Engineer: The target is a dinitrogenase iron-molybdenum cofactor biosynthesis domain-containing protein from Bacillota.

Target sequence: MRIAVTYENGQVFQHFGHTEHFKVYDVENGRVTVATTINTNGSGHGALADILKKLNVTTLICGGIGDGAKRALAEAGIDLYPGVTGSSDDAAEAFLAGRLNFDPLTTCTHHGEHHEGTCGNSCGEHHHGGN

Starting minibinder sequence: NLLSRNIRIAFRKLSEKAAASPSLSPSVKRQILILLKLLEDIFLDGEQVFMRFKDKELRASMLKVVEEVAREEASKPIRGRIYQRTIDLIRR

Structure prediction before any mutation:
């Protein structure tokens, strides 16, 4: 089993489409055997989903994520666990233990967009960003 | 292109060495083959990578496979650099 986390400096990164790293965990018998940090070079959300698919990642843990990225991950067959904060290693271990705190309804808001709003990492042209 | 061809050949030779090793358990062989595929895909994309092994015996086994093929292919300069890069990633 292979799990990925959007990653920066030990932490779950909060903006999927802007993540510059994934931390990839290889799991055997419920335990992490290898952790690999890869640099995405700032790829957009479509390219990020393709990277994860090529790496045979089955599960993504992330923070904030937009609806376009959620769809791209679903089409890639990747199970999504969004709305996670804190340590990347702690999140991966909590997932393996069945105790990960995540929010499947997580959506990000930029630029004071509508509060009903859907947020994409490339979205931000209209609406208020006032919080 | 010439680099991509050599990456594919290098990881094919590494995979064949691991699969044929009589000293590796089936579980260790499978894990090494999975990691070799990961590294091949990353190397083909030109991405930087940083590995940490939590399983020290897996790390030692994979390193032995790569070092053995590197010695067998010492006359191949492009693949030699690919093997050395792989060794460096494992040893970090």
């Amino acid at each position: 089993m292979r799990i990925a986390v959007t990653y920066e400096n030990g932490q779950v990164f909060q903006h999927f489409g802007h993540t510059e790293h994934f931390k990839v965990y290889d799991v055997e018998n419920g335990r992490v055997t290898v952790a690999t940090t890869i640099n995405t070079n700032g790829s957009g959300h479509g390219a990020l989903a393709d990277i994860l698919k090529k790496l045979n990642v089955t599960t993504l843990i992330c923070g904030g994520i937009g609806d376009g990225a959620k769809r791209a991950l679903a089409e890639a067959g990747i199970d999504l666990y969004p709305g996670v904060t804190g340590s990347s290693d702690d999140a991966a271990e909590a997932f393996l233990a069945g105790r990960l705190n995540f929010d499947p309804l997580t959506t990000c808001t930029h630029h004071g967009e509508h509060h009903e709003g859907t947020c994409g990492n490339s979205c931000g042209e209209h609406h208020h960003g006032g919080n | 292109n010439l680099l991509s061809r050599n990456i594919r050949i290098a990881f094919r030779k590494l995979s064949e060495k691991a699969a044929a090793s009589p000293s590796l358990s089936p579980s260790v062989k499978r894990q090494i083959l999975i990691l070799l595929k990961l590294l091949e895909d990353i190397f083909l994309d030109g991405e930087q990578v940083f590995m940490r092994f939590k399983d020290k015996e897996l790390r030692a086994s994979m390193l032995k496979v790569v070092e053995e093929v590197a010695r067998e292919e010492a006359s191949k300069p492009i693949r030699g650099r690919i093997y050395q890069r792989t060794i460096d990633l494992i040893r970090r």

All structures and binding effects here are computed, not measured.

The first mutant is D55G. The binder's loop residue Asp55 rests against target Thr33 and shares a backbone hydrogen bond with it. What does glycine do?

Analyst: It is predicted to weaken binding, so the starting design remains the parent. Gly55 has no steady target contact, and binder Met51 loses its packing against target Thr36. Glycine may leave the loop too flexible to hold its backbone in place.

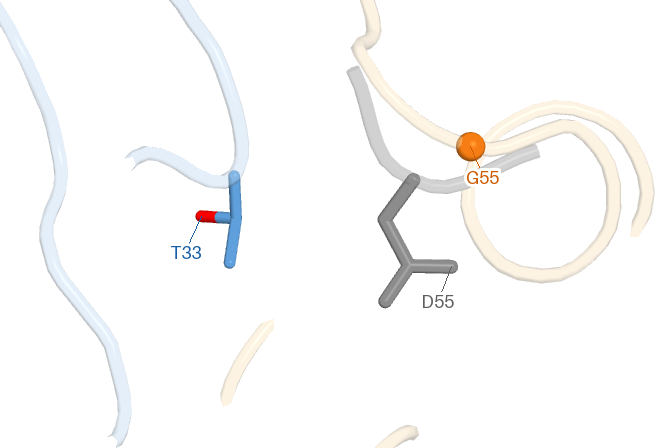
D55G beside target Thr33, with the old side chain in gray, the new residue in orange and the target in blue. These views use one predicted model apiece and draw its polar contacts as dashes; some don't hold up in repeat predictions, and the text doesn't count them.

Engineer: Binder Glu47, in another loop, hydrogen-bonds to target Asn41. How does E47Y fare?

Analyst: Predicted affinity is far lower. The mutant has no reliable bound pose, so there are no contacts to explain why tyrosine fits poorly.

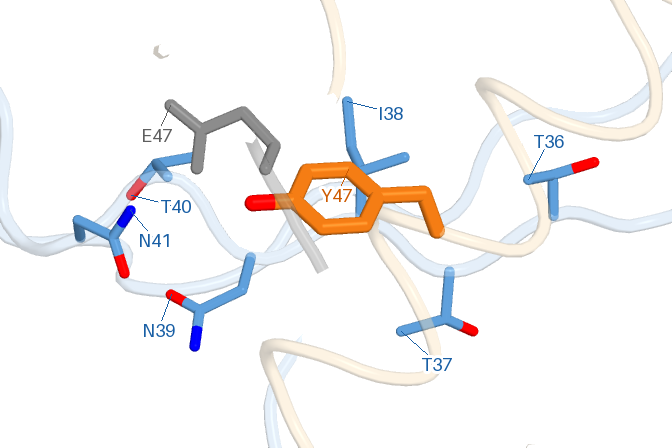
E47Y laid onto the parent's pose, with target residues Thr36 through Asn41.

Engineer: What about D55N, at the loop position that lies against target Thr33?

Analyst: Predicted affinity is about the same, and the parent keeps aspartate. Asn55 retains both contacts with Thr33, although the backbone hydrogen bond between binder Gln48 and target Asn39 is lost. Asparagine is close to aspartate in shape, suggesting that the negative charge is dispensable.

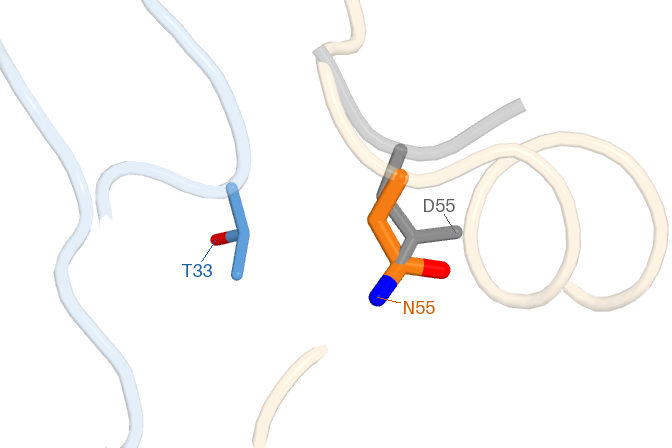
D55N next to target Thr33.

Engineer: Arg30, in the binder's second helix, forms a salt bridge with target Glu28. What happens with R30K?

Analyst: This mutant is expected to be a much weaker binder. It cannot be placed on the target with confidence, even though lysine keeps the positive charge, and the cause is unclear.

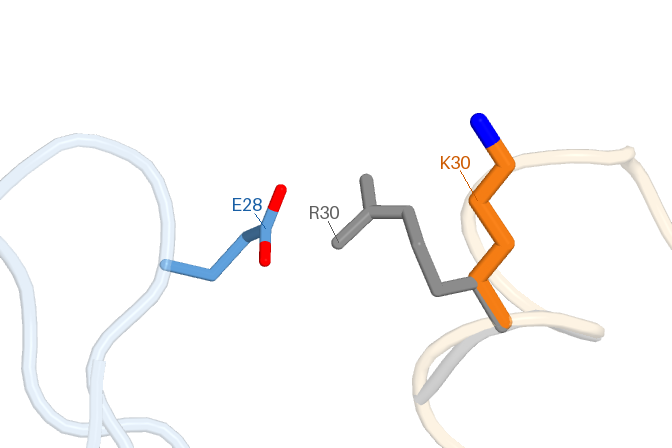
R30K overlaid on the parent's pose, near target Glu28.

Engineer: E47F replaces the loop glutamate that bonds to target Asn41 with phenylalanine. What follows?

Analyst: The change is predicted to strengthen binding greatly, and this mutant becomes the parent. Phe47 nestles against target Ile38, Asn39, Thr40 and Ile51. Covering the two isoleucines with a nonpolar ring is probably worth more than the old hydrogen bond. Tyrosine differs only by a hydroxyl, which may lack room or a polar partner here.

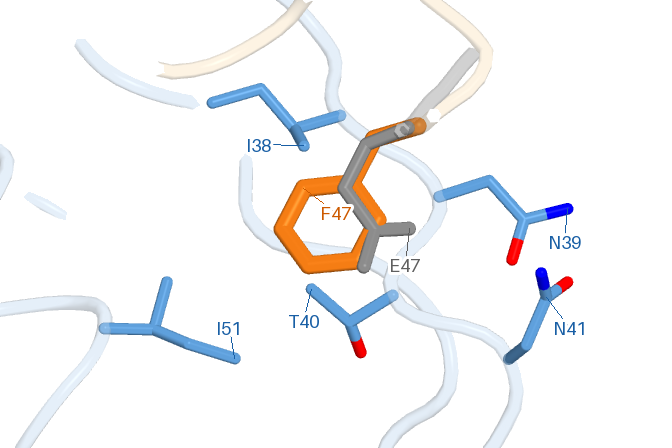
E47F among target Ile38, Asn39, Thr40, Asn41 and Ile51.

Engineer: Ile34, in the binder's second helix, only grazes target Arg2 and Asp26. What does I34G do to the new parent?

Analyst: Predicted affinity is much lower, and no dependable pose emerges. Such light contacts hardly explain the loss. Glycine favors helices poorly and removes nonpolar bulk, so it may destabilize a helix that carries several interface residues.

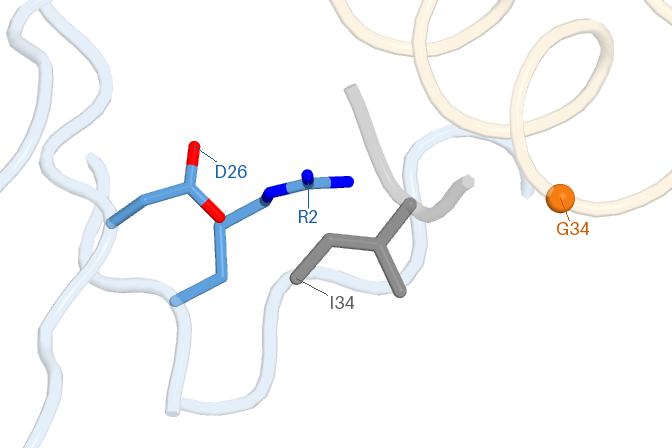
I34G placed on the parent's pose, with target Arg2 and Asp26.

Engineer: One turn along, binder Leu38 sits against target Arg2, Thr36 and Leu55. How about L38I?

Analyst: It is expected to be a far weaker binder. Ile38 keeps only the contact with Arg2. Isoleucine is the same size as leucine but branches nearer the backbone, so it probably cannot spread across the same patch.

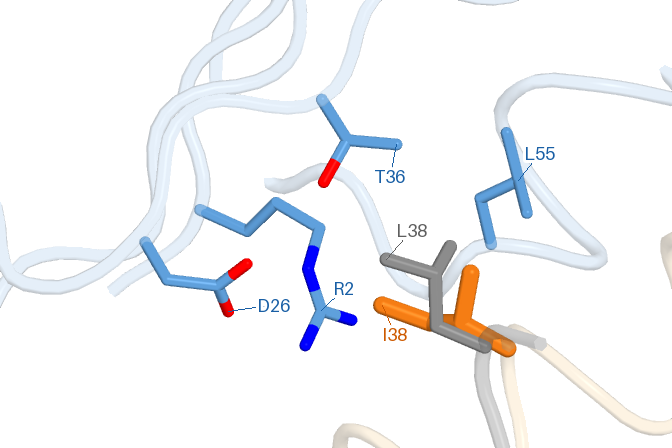
L38I with target Arg2, Asp26, Thr36 and Leu55.

Engineer: Arg52, in the binder's strand, pairs its backbone with target Ala35. What is the result of R52W?

Analyst: The change is predicted to weaken binding sharply. The pose shifts, and Trp52 lies against target Thr37 without the backbone bond. Binder Leu38 leaves target Arg2 and Leu55, binder Gln31 trades target Glu28 for Val34, and binder Ile34 settles against target Asp26 and Thr33. The bulky ring seems to favor a different seating, whose new contacts do not make up for those lost.

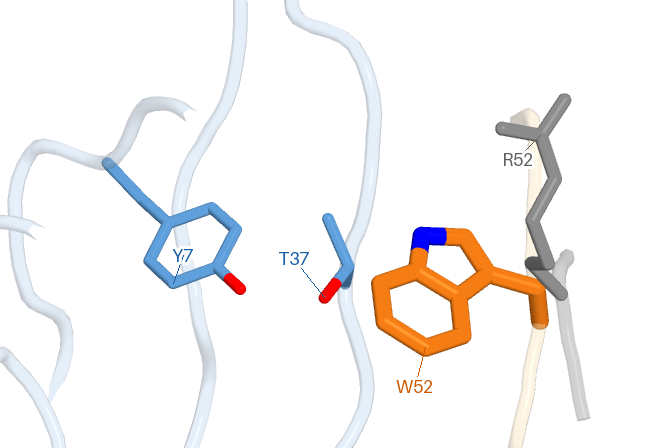
R52W with target Tyr7 and Thr37, the parent laid onto the mutant's pose.

Engineer: Asp45, in the binder's second helix, makes a salt bridge with target Lys54. What about D45G?

Analyst: Predicted affinity is essentially unchanged, and the parent stays. Gly45 makes no lasting contact with the target. The salt bridge apparently adds little, as is common when water competes for both charges.

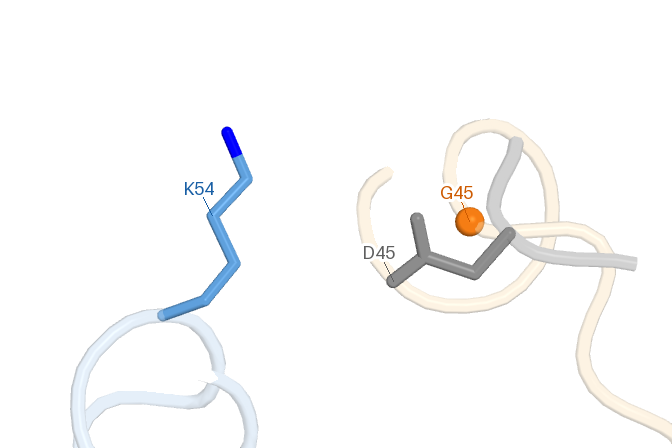
D45G beside target Lys54.

Engineer: Leu58, in the binder's third helix, just brushes target Thr33 and Val34. How does L58K do?

Analyst: A much weaker binder is expected, with no well-defined pose. The faint target contacts offer little explanation. Leucine may support the binder's own packing near the interface, a role that a charged side chain would fill poorly.

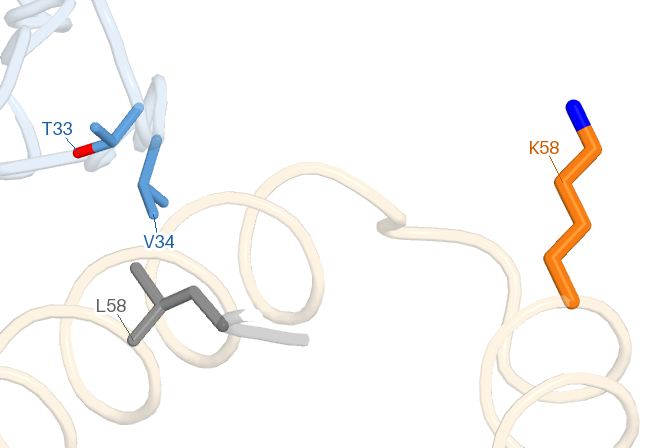
L58K superimposed on the parent's pose, with target Thr33 and Val34.

Engineer: Back in the second helix, binder Asp41 lightly touches target Lys54 and Leu55. What does D41M give?

Analyst: It is expected to bind about as well as the parent and is not carried forward. Met41 leans on target Lys54, but that contact may be too exposed to add much.

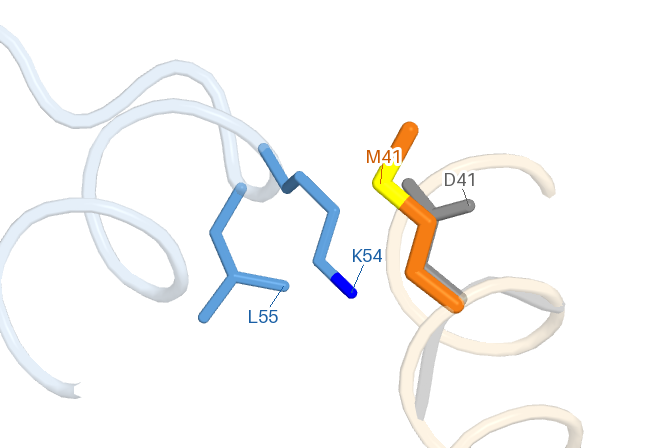
D41M near target Lys54 and Leu55.

Engineer: L58P puts proline in place of the leucine that skims target Thr33 and Val34. What is the effect?

Analyst: It is predicted to weaken binding greatly, and the binder's placement is uncertain. Proline lacks the backbone NH used in helical hydrogen bonds and may distort the third helix. Together with the lysine result, this suggests a structural role for Leu58.

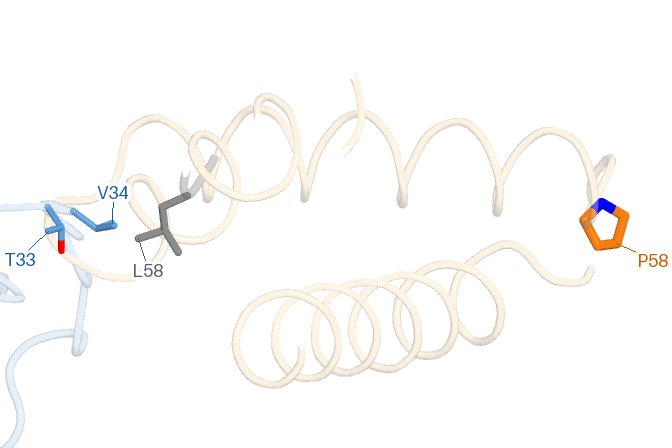
L58P laid onto the parent's pose, beside target Thr33 and Val34.

Engineer: D55E lengthens the loop aspartate that touches target Thr33 and bonds to its backbone. How does it compare?

Analyst: Predicted affinity is far lower, with no trustworthy pose to inspect. Since asparagine is tolerated while glycine and glutamate are not, the loop may need a short polar side chain to set its shape.

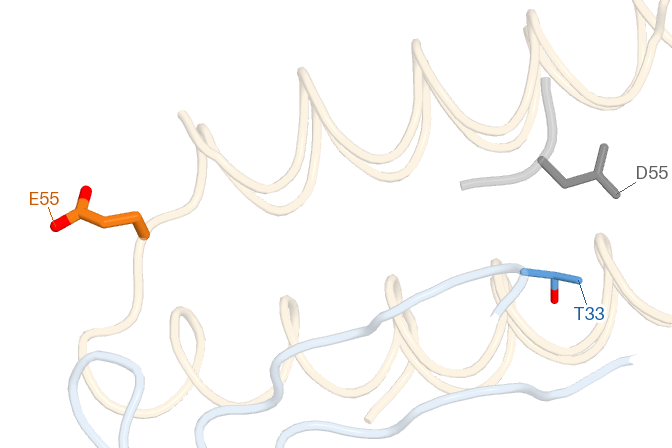
D55E overlaid on the parent's pose, next to target Thr33.

Engineer: R30H swaps the arginine that pairs with target Glu28 for histidine. What happens?

Analyst: Predicted affinity holds roughly level, and the parent keeps arginine. His30 has no consistent target contact, so the salt bridge appears dispensable. The contacts do not explain why histidine is tolerated here when lysine, in the starting design, is not.

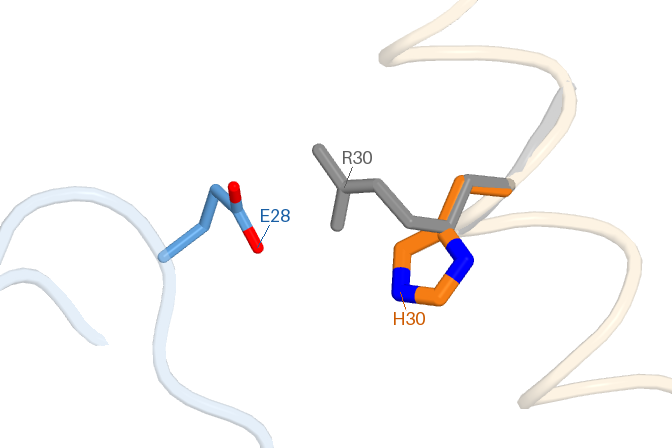
R30H near target Glu28.

Engineer: Binder Phe47 covers target Ile38, Asn39, Thr40 and Ile51. What about F47S?

Analyst: This mutant is expected to be a far weaker binder. Ser47 makes only a hydrogen bond to the backbone of target Asn39, while binder Met51 gains a contact with target Val34. As with glutamate, a polar bond seems a poor substitute for the ring's nonpolar packing.

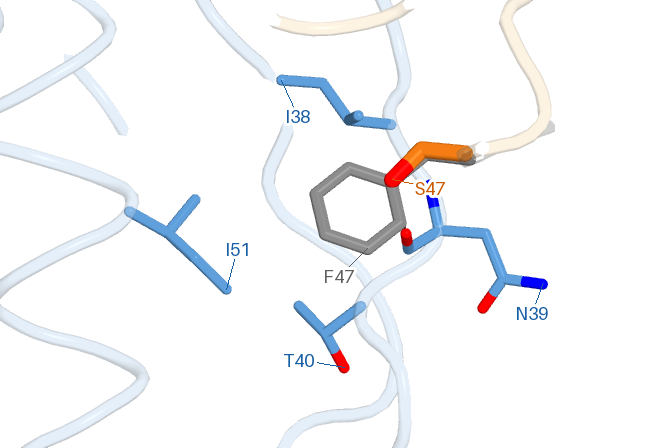
F47S with target Ile38, Asn39, Thr40 and Ile51.

Engineer: Gln48, in the binder's strand, shares a backbone hydrogen bond with target Asn39. How does Q48G fare?

Analyst: Predicted affinity is higher, and this mutant becomes the parent. Gly48 keeps the same bond, which needs no side chain, so the contacts do not account for the gain. Glycine's backbone freedom may ease the passage from the Phe47 loop into the strand.

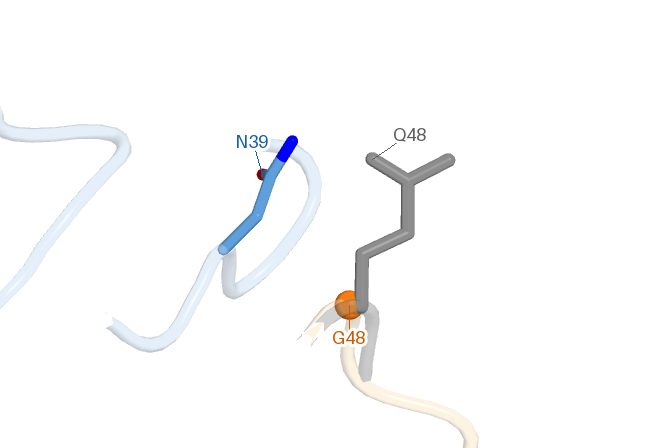
Q48G beside target Asn39.

Engineer: Which design is best overall?

Analyst: The one carrying E47F and Q48G. It is expected to be a much stronger binder than the starting design, and its interface is predicted with confidence.

Final sequence: NLLSRNIRIAFRKLSEKAAASPSLSPSVKRQILILLKLLEDIFLDGFGVFMRFKDKELRASMLKVVEEVAREEASKPIRGRIYQRTIDLIRR

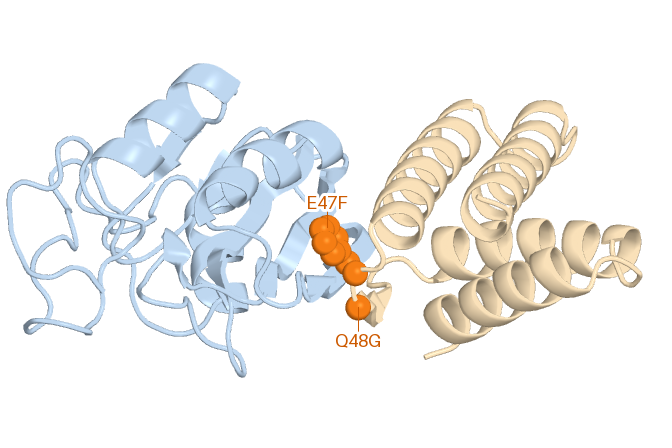
The whole final complex, with the target in pale blue, the binder in pale orange and the changes E47F and Q48G as orange spheres.

Engineer: What does this target want from a binder?

Analyst: The predictions favor a strand and adjoining loop that pair with the target's backbone. Binder Gly48, Phe50 and Arg52 bond to target Asn39, Thr37 and Ala35 respectively, and binder Lys54 and Asp55 bond to target Thr33. Glycine is preferred over glutamine at position 48, and position 55 suits a short polar residue, aspartate or asparagine.

They also favor closely fitted nonpolar side chains around that pairing. Phenylalanine at binder position 47, over target Ile38 and Ile51, brings the largest gain, and leucine at position 38 spans target Arg2, Thr36 and Leu55. Binder Leu35 and Phe53 cover target Val34, and binder Ile42 meets target Ile38, though no mutant tests them. Binder Ile34 and Leu58 are worth keeping despite their light contacts, perhaps because they support the fold. The charges at binder positions 30, 41 and 45 seem to matter less, since each has a tolerated neutral replacement.

On the binder, the predictions disfavor serine, glutamate or tyrosine at 47, tryptophan at 52, glycine at 34 or 55, and lysine or proline at 58. They also warn against assuming that similar residues are interchangeable: L38I, D55E and R30K each lower predicted affinity sharply.